Engineer: The target is a DUF3887 domain-containing protein, with this sequence: MSEMLLNGMLFDDYLAKYEIFEKTTQFMMEYLKNWYDDDPEDFQKEMWADYRTVAETYQFKRKIAAFEKNYMYDTPLLCIAFSMDINDNEGNYVAIYTAIFDLNGNCIDDLLRK

The starting minibinder is: MSEEVREAMLYYAANRQRLLENGAEWRAFRRHLSRLIKKDPEVAAAYRASSSEPGGTISREVLEELIRIFLG

Predicted starting complex, target first:
């Protein structure tokens, strides 16, 4: 039986069961750390601080949780996109990070946009 | 375009579905490819022209565009 994601209780149960917020936060910090380790000058240009300052002082806020059917692939993909706003310590927008999960709570993609 | 970048793009093209289904493998591959692109001035310039994303981290969408440009 396929259930529609528009039932708020079901969706909230998925998010809690698979710890989507916690996983997204972990993957976001790994993304940022790897970026800084690989290219600290580009990181500081785009994020306006070094990794330690970002990790210790920036504000990370849940923005969107969405159930999506993605038609980009040969077989349409059902997934959950979970987005986090990244703001600096003064509240200015810096970027948005999105993690993409399959129906079993596994992270299958992520991206950051300015 | 360096041979390493070409091989990586061909690897991606042959393994799109597996890399979609295995996010850890995709993230490791993407990190490797991003390092290779930085060493290739031609591909790096095309990446900067094609992307609103931070440098050094390539999305699937931009990678598909680069493959169209360089592998035809």
């Amino acid at each position: 039986m396929s259930e529609m994601l528009l039932n708020g209780m079901l969706f909230d149960d998925y998010l809690a069961k698979y710890e989507i917020f916690e996983k997204t936060t972990q993957f976001m910090m790994e993304y940022l750390k790897n970026w800084y380790d690989d290219d600290p000058e580009d990181f500081q240009k785009e994020m306006w601080a070094d990794y330690r300052t970002v990790a210790e002082t920036y504000q990370f806020k849940r923005k969107i949780a969405a159930f999506e059917k993605n038609y980009m692939y040969d077989t349409p993909l059902l997934c959950i996109a979970f987005s986090m706003d990244i703001n600096d310590n003064e509240g200015n927008y810096v970027a948005i990070y999105t993690a993409i999960f399959d129906l079993n709570g596994n992270c299958i993609d992520d991206l950051l946009r300015k | 375009m360096s041979e390493e970048v070409r091989e990586a793009m061909l690897y991606y093209a042959a393994n799109r579905q597996r890399l979609l289904e295995n996010g850890a493998e995709w993230r490791a591959f993407r990190r490797h490819l991003s390092r290779l692109i930085k060493k290739d001035p031609e591909v790096a310039a095309a990446y900067r022209a094609s992307s609103s994303e931070p440098g050094g981290t390539i999305s699937r969408e931009v990678l598909e565009e680069l493959i169209r440009i360089f592998l035809g």

Analyst: Every structure and every verdict on binding here is a prediction from a modelled interface, with nothing measured.

Engineer: What does R27L do? In helix 2 of the binder, R27 rests against the target's F27.

Analyst: The modelled interaction gets weaker, so the starting design remains the template. Leucine loses the F27 contact and only grazes target D110, although binder S52 gains a backbone hydrogen bond to target K114. Arginine's longer reach probably suits this spot better.

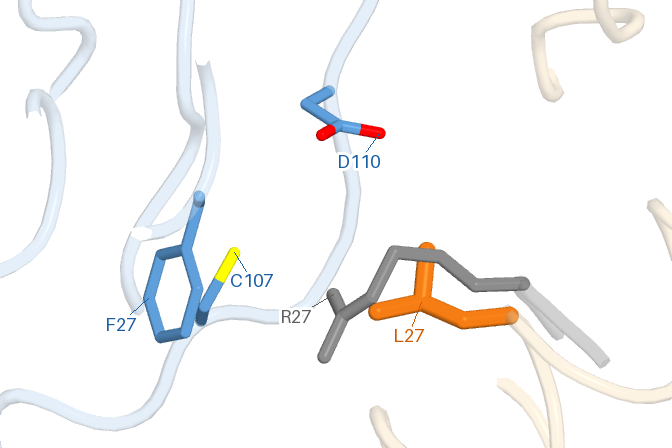
R27L near target F27, C107 and D110, with the old side chain gray, the new one orange and target residues blue. Throughout, dashed lines are the polar contacts of just the one model drawn; the text counts only contacts that most of the models share.

Engineer: How about Y47R in helix 3, where the tyrosine has no lasting contact with the target?

Analyst: Predicted binding gets stronger, and this mutant becomes the template. The arginine has no lasting contact either, so the contacts do not explain the gain.

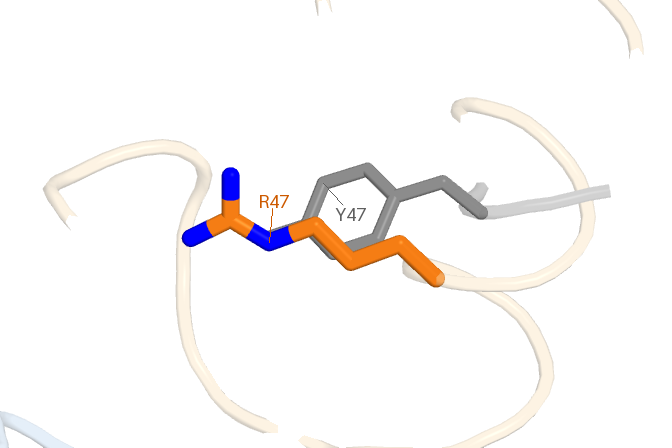
Y47R, with no target residue near enough to draw.

Engineer: G56, in the binder's loop, brushes target Y31, W35 and D42. What happens with G56R?

Analyst: It weakens the modelled interaction, and glycine stays. The arginine forms salt bridges with target D42 and E46, lies against W35, E46 and L112, and makes a backbone hydrogen bond with L112. But binder P54 loses its packing on target W35 and E46, and binder E53 leaves target L111. Displacing these neighbours may cost more than the new contacts return.

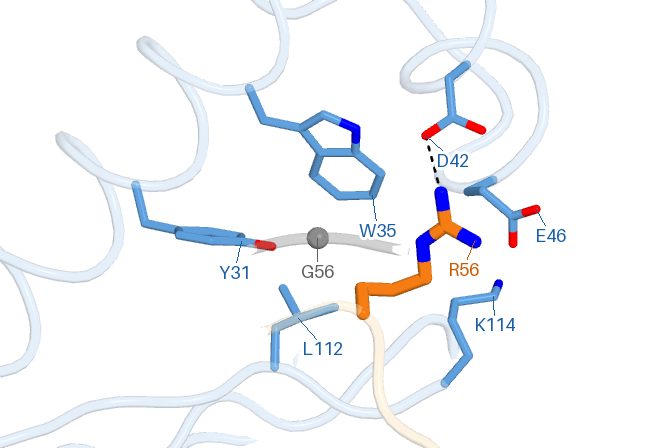
G56R, with the old binder laid onto the new pose, among target Y31, W35, D42, E46, L112 and K114.

Engineer: E61 in helix 4 touches target M72 and forms a salt bridge with target R113. What if E61R reverses its charge?

Analyst: The modelled interaction is about the same, so the template keeps E61. Arginine still touches M72, gives up the salt bridge and hydrogen bonds through its backbone to target D109. Binder R16 and R60 gain packing on target D74 and Y73 respectively, while binder W26 and R30 lose contacts with D109. The gains and losses may cancel.

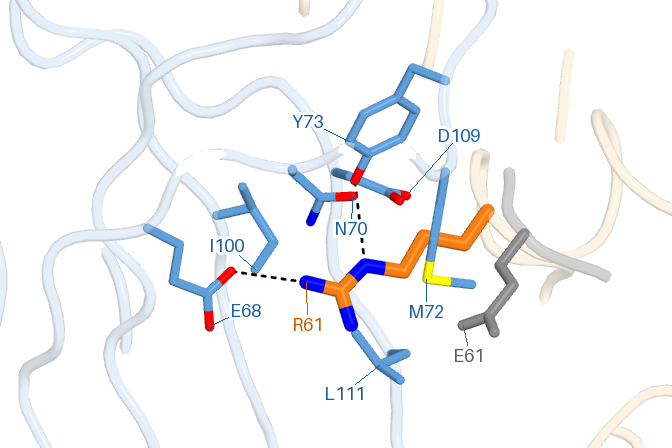
E61R with target E68, N70, M72, Y73, I100, D109 and L111.

Engineer: And L20Y? This helix 1 leucine sits against target I108.

Analyst: That mutant is predicted to bind more weakly and is set aside. Tyrosine keeps I108 and also reaches target L77, while binder E53 loses target L111. A bulky ring with a polar tip may fit this hydrophobic patch less well than leucine, even though it touches more of it.

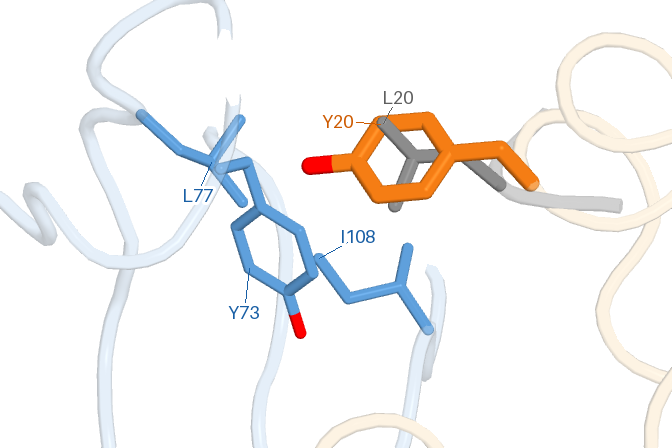
L20Y beside target Y73, L77 and I108.

Engineer: The binder's loop residue E53 leans on target L111. How does E53R fare?

Analyst: The computed interaction gets weaker, so E53 stays. Arginine finds no stable partner, and binder P54 comes away from target W35, E46 and L112. The backbones of binder G55 and T57 gain hydrogen bonds to target Y31, which suggests that the loop shifts into a less useful position.

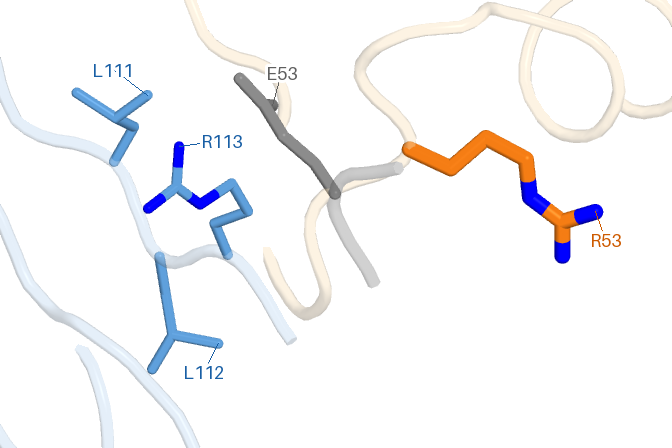
E53R beside target L111, L112 and R113.

Engineer: R30 in helix 2 forms salt bridges with target D109 and D110 and hydrogen bonds to the D110 backbone. What does R30Y give?

Analyst: A weaker modelled interaction, leaving the template as it is. Tyrosine lies against D110 and hydrogen bonds to it, but a neutral side chain cannot form salt bridges. Binder G55 also loses its backbone bond to target D42. These aspartates appear to favor a positive partner.

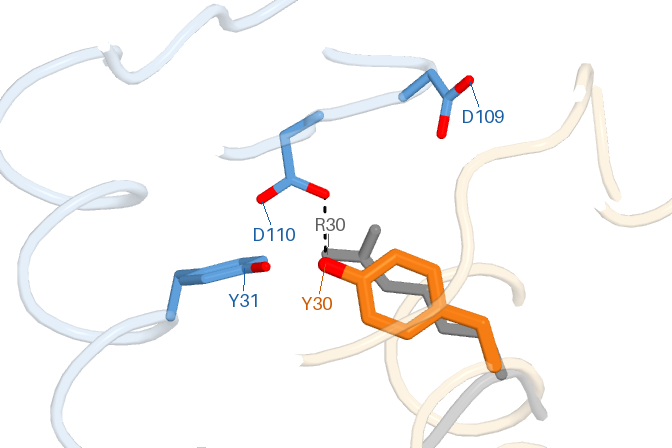
R30Y with target Y31, D109 and D110.

Engineer: What about R60E in helix 4? R60 hydrogen bonds to the backbone of target I108, rests on target D109 and bonds to it through its own backbone.

Analyst: Predicted binding gets far weaker, and R60 is retained. The mutant has no reliably predicted placement on the target, so its contacts cannot be read. A negative charge beside D109 is a plausible cause.

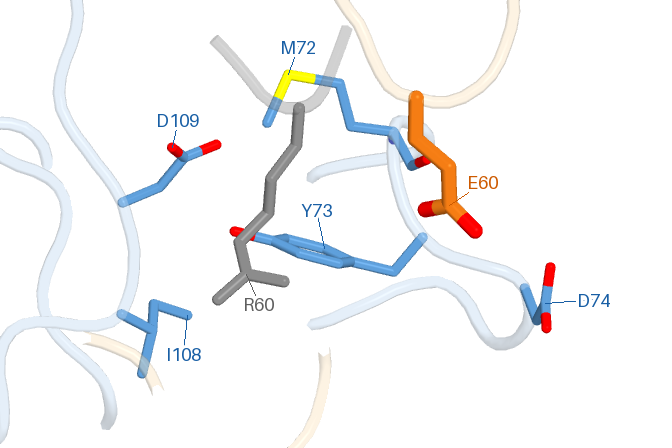
R60E with target M72, Y73, D74, I108 and D109.

Engineer: T57 in the binder's loop makes only glancing contact with target Y31. What comes of T57L?

Analyst: The modelled interaction gets stronger, so T57L joins Y47R in the template. Leucine settles against Y31, and its backbone hydrogen bonds to that residue. Hydrophobic packing on the ring, together with this bond, probably outweighs what is lost: the contacts of binder R30, E53 and G55 with target D109, L111 and D42, respectively.

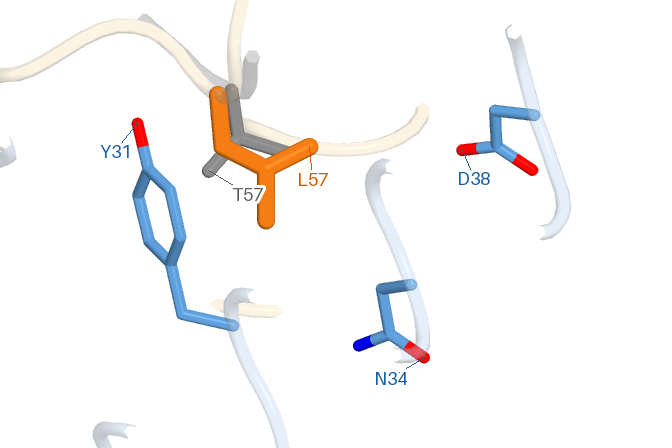
T57L near target Y31, N34 and D38.

Engineer: Binder R60 still holds target D109 and the I108 backbone. How does R60V compare?

Analyst: It makes the modelled interaction much weaker and is dropped. Valine touches target Y73 and D109 and keeps the backbone bond to D109, but its side chain cannot hydrogen bond to I108. Binder W26 switches from D109 to the I108 backbone, and binder R27 rearranges too. Since a neutral replacement also does badly, repulsion alone cannot explain this position; arginine's reach, charge and hydrogen bonding likely matter.

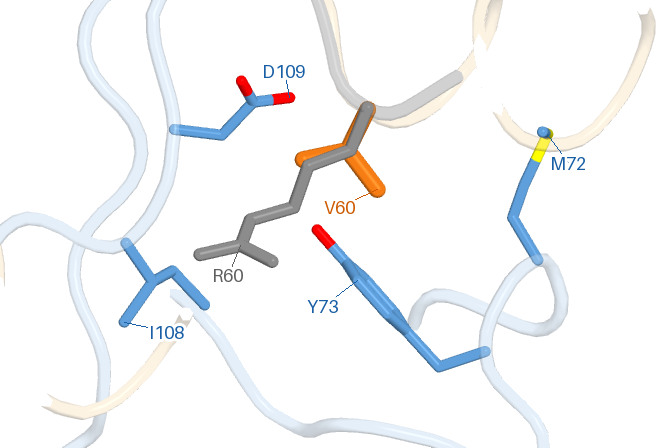
R60V with target M72, Y73, I108 and D109.

Engineer: R31 in helix 2 lies against target N34 and D38, with a hydrogen bond to the first and a salt bridge to the second. What is the effect of R31H?

Analyst: Predicted binding weakens sharply, so R31 stays. Histidine still touches both and hydrogen bonds to D38, but the salt bridge and the bond to N34 are gone. Binder P54 also trades target W35 for R113. A shorter, mostly neutral side chain seems a poor substitute here.

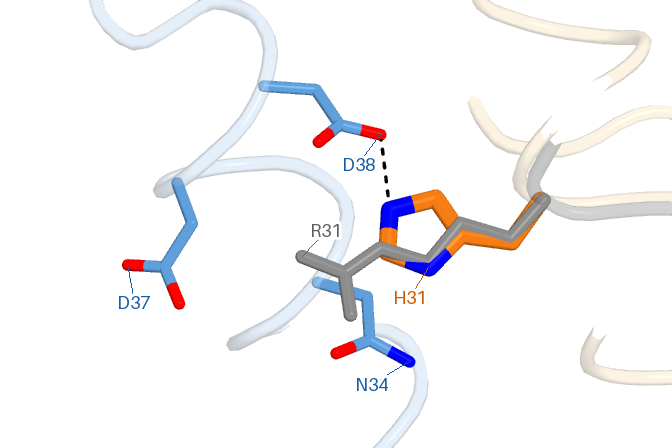
R31H facing target N34, D37 and D38.

Engineer: And L57D, at the loop leucine that packs against target Y31 and bonds to it through the backbone?

Analyst: The interaction is computed to be weaker, and the template keeps leucine. Aspartate loses those Y31 contacts and sits close to target D38. Lost packing and like-charge repulsion probably outweigh the return of the bonds from binder R30 to target D109 and from binder G55 to target D42.

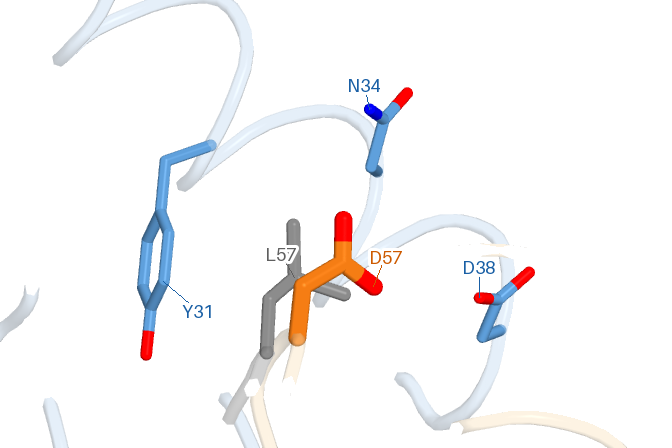
L57D near target Y31, N34 and D38.

Engineer: P54, in the same loop, nestles among target W35, E46, L112 and K114. What does P54I do?

Analyst: It strengthens the modelled interaction and is carried into the template. Isoleucine contacts target E46, L112, R113 and K114, while its backbone hydrogen bonds to target Y31 and the L112 backbone. Binder E53 regains target L111. Proline restricts the chain and lacks an amide hydrogen, so replacing it may free the loop to pair with the target's strand.

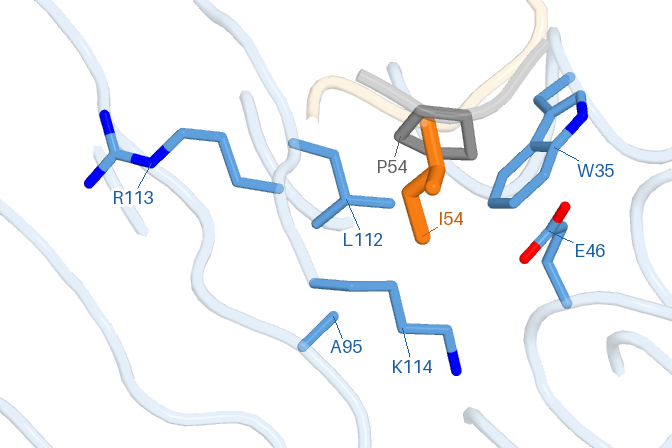
P54I among target W35, E46, A95, L112, R113 and K114.

Engineer: Given that packing and those backbone bonds, what happens when I54A trims the side chain?

Analyst: Predicted binding is essentially unchanged, and I54 remains. Alanine keeps target E46 and K114 and the backbone bond to L112, but loses the Y31 bond and the other packing. This suggests that backbone pairing matters more here than side-chain bulk.

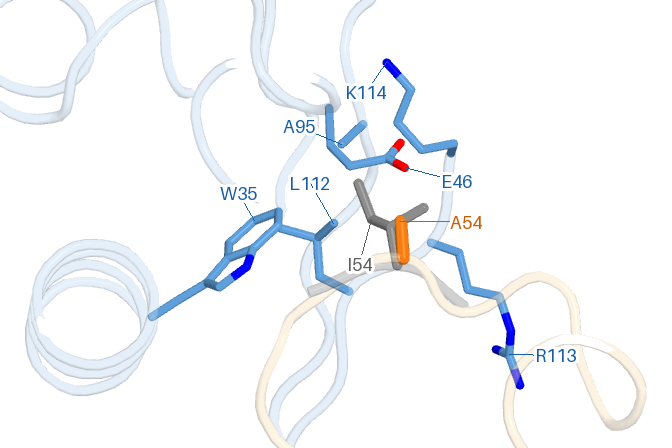
I54A among target W35, E46, A95, L112, R113 and K114.

Engineer: R35 in helix 2 touches target D38 and forms a salt bridge with it. How about R35F?

Analyst: The modelled interaction holds roughly level, so the template is unchanged. Phenylalanine makes no persistent contact with the target. This salt bridge looks dispensable, perhaps because binder R31 already pairs with D38.

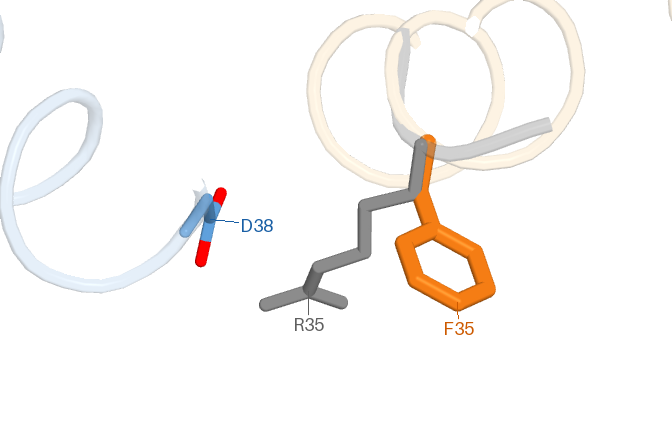
R35F beside target D38.

Engineer: What about S52N, where the binder's loop just skims target R113 and K114?

Analyst: There is no real change in predicted binding, and serine stays. Asparagine skims the same residues, so it probably adds nothing useful.

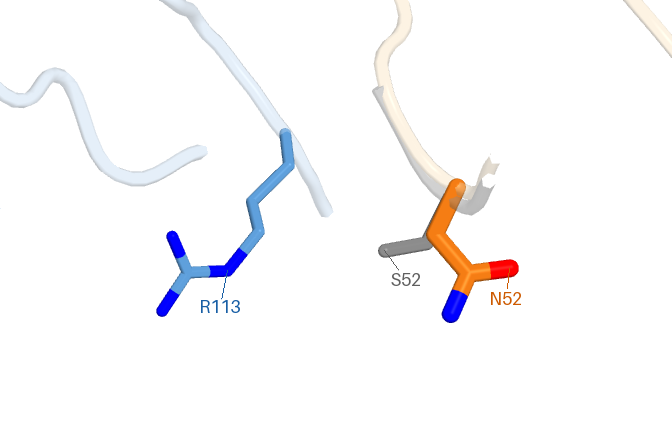
S52N near target R113.

Engineer: Binder R30 now has a salt bridge with target D110 and a hydrogen bond to its backbone. What follows from R30N?

Analyst: The modelled interaction gets weaker, and the mutation is left out. Asparagine has no stable hold on the target. Binder R27 rearranges, and binder R31 and L57 lose their hydrogen bonds to target N34 and Y31, respectively. Taken with R30Y, this points to a need for a long, positive side chain.

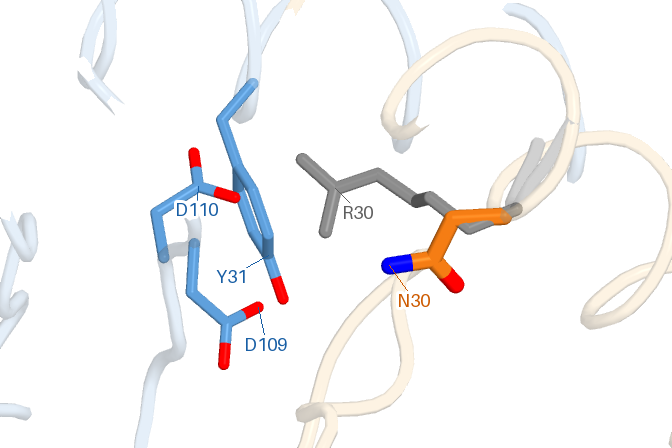
R30N with target Y31, D109 and D110.

Engineer: In this template, L20 of helix 1 lies against target Y73 and I108. How does L20S do?

Analyst: Expected binding is far weaker, so leucine is kept. Serine hardly reaches I108 and loses Y73. Elsewhere, binder I54 picks up target W35 and binder R35 stops packing against target D38. Serine is probably too small and polar to cover the patch, and the tyrosine result suggests that size alone is not enough.

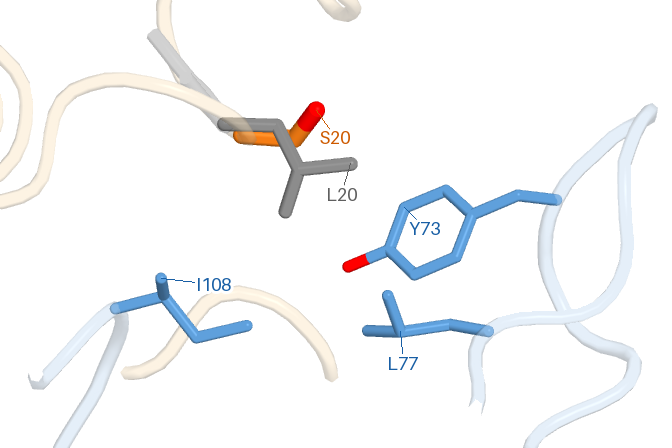
L20S beside target Y73, L77 and I108.

Engineer: And S52T, at the loop serine that lightly touches target R113 and K114?

Analyst: The computed interaction stays about where it was, and so the template keeps S52. Threonine makes the same faint contacts, as would be expected at the edge of an interface.

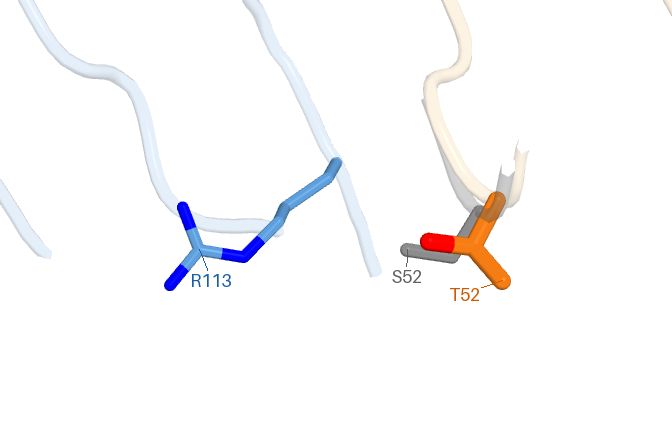
S52T near target R113.

Engineer: Which design comes out best overall?

Analyst: The Y47R/P54I/T57L mutant, which has a confidently predicted interface and a far stronger modelled interaction than the start. Its sequence is: MSEEVREAMLYYAANRQRLLENGAEWRAFRRHLSRLIKKDPEVAAARRASSSEIGGLISREVLEELIRIFLG

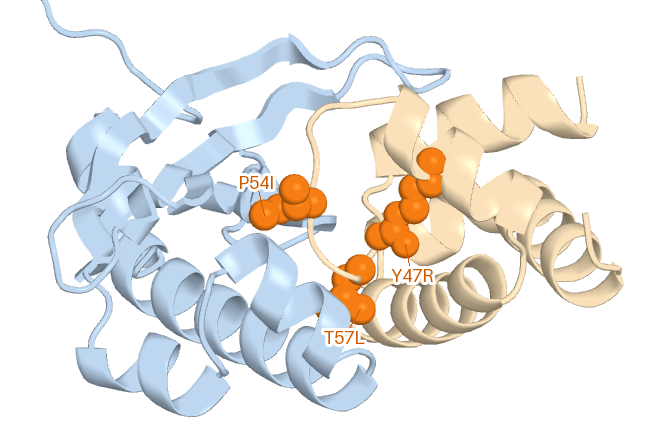
The whole final complex, with the target pale blue, the binder pale orange and the side chains of Y47R/P54I/T57L as orange spheres.

Engineer: So what does this target want from a binder?

Analyst: The predictions favor arginines at binder positions 30, 31 and 60, facing target D110, N34 and D38, and I108 and D109, respectively. Replacing R31 or R60 is especially costly. They also favor leucine at binder position 20 against target Y73 and I108, leucine at 57 against target Y31, and arginine over leucine at 27 beside target F27.

In the binder's loop, they prefer E53, a glycine at 56, and a residue at 54 whose backbone can pair with target L112, with isoleucine and alanine doing about equally well. Binder R47 helps for no visible reason, while positions 35, 52 and 61 tolerate the mutations tried.

The predictions argue against acidic residues at binder positions 57 and 60, near the target's aspartates, and against serine or tyrosine at 20. They also discourage adding arginine just because the target is acidic: at 53 and 56 it disturbs the loop's existing packing, even where it forms new salt bridges.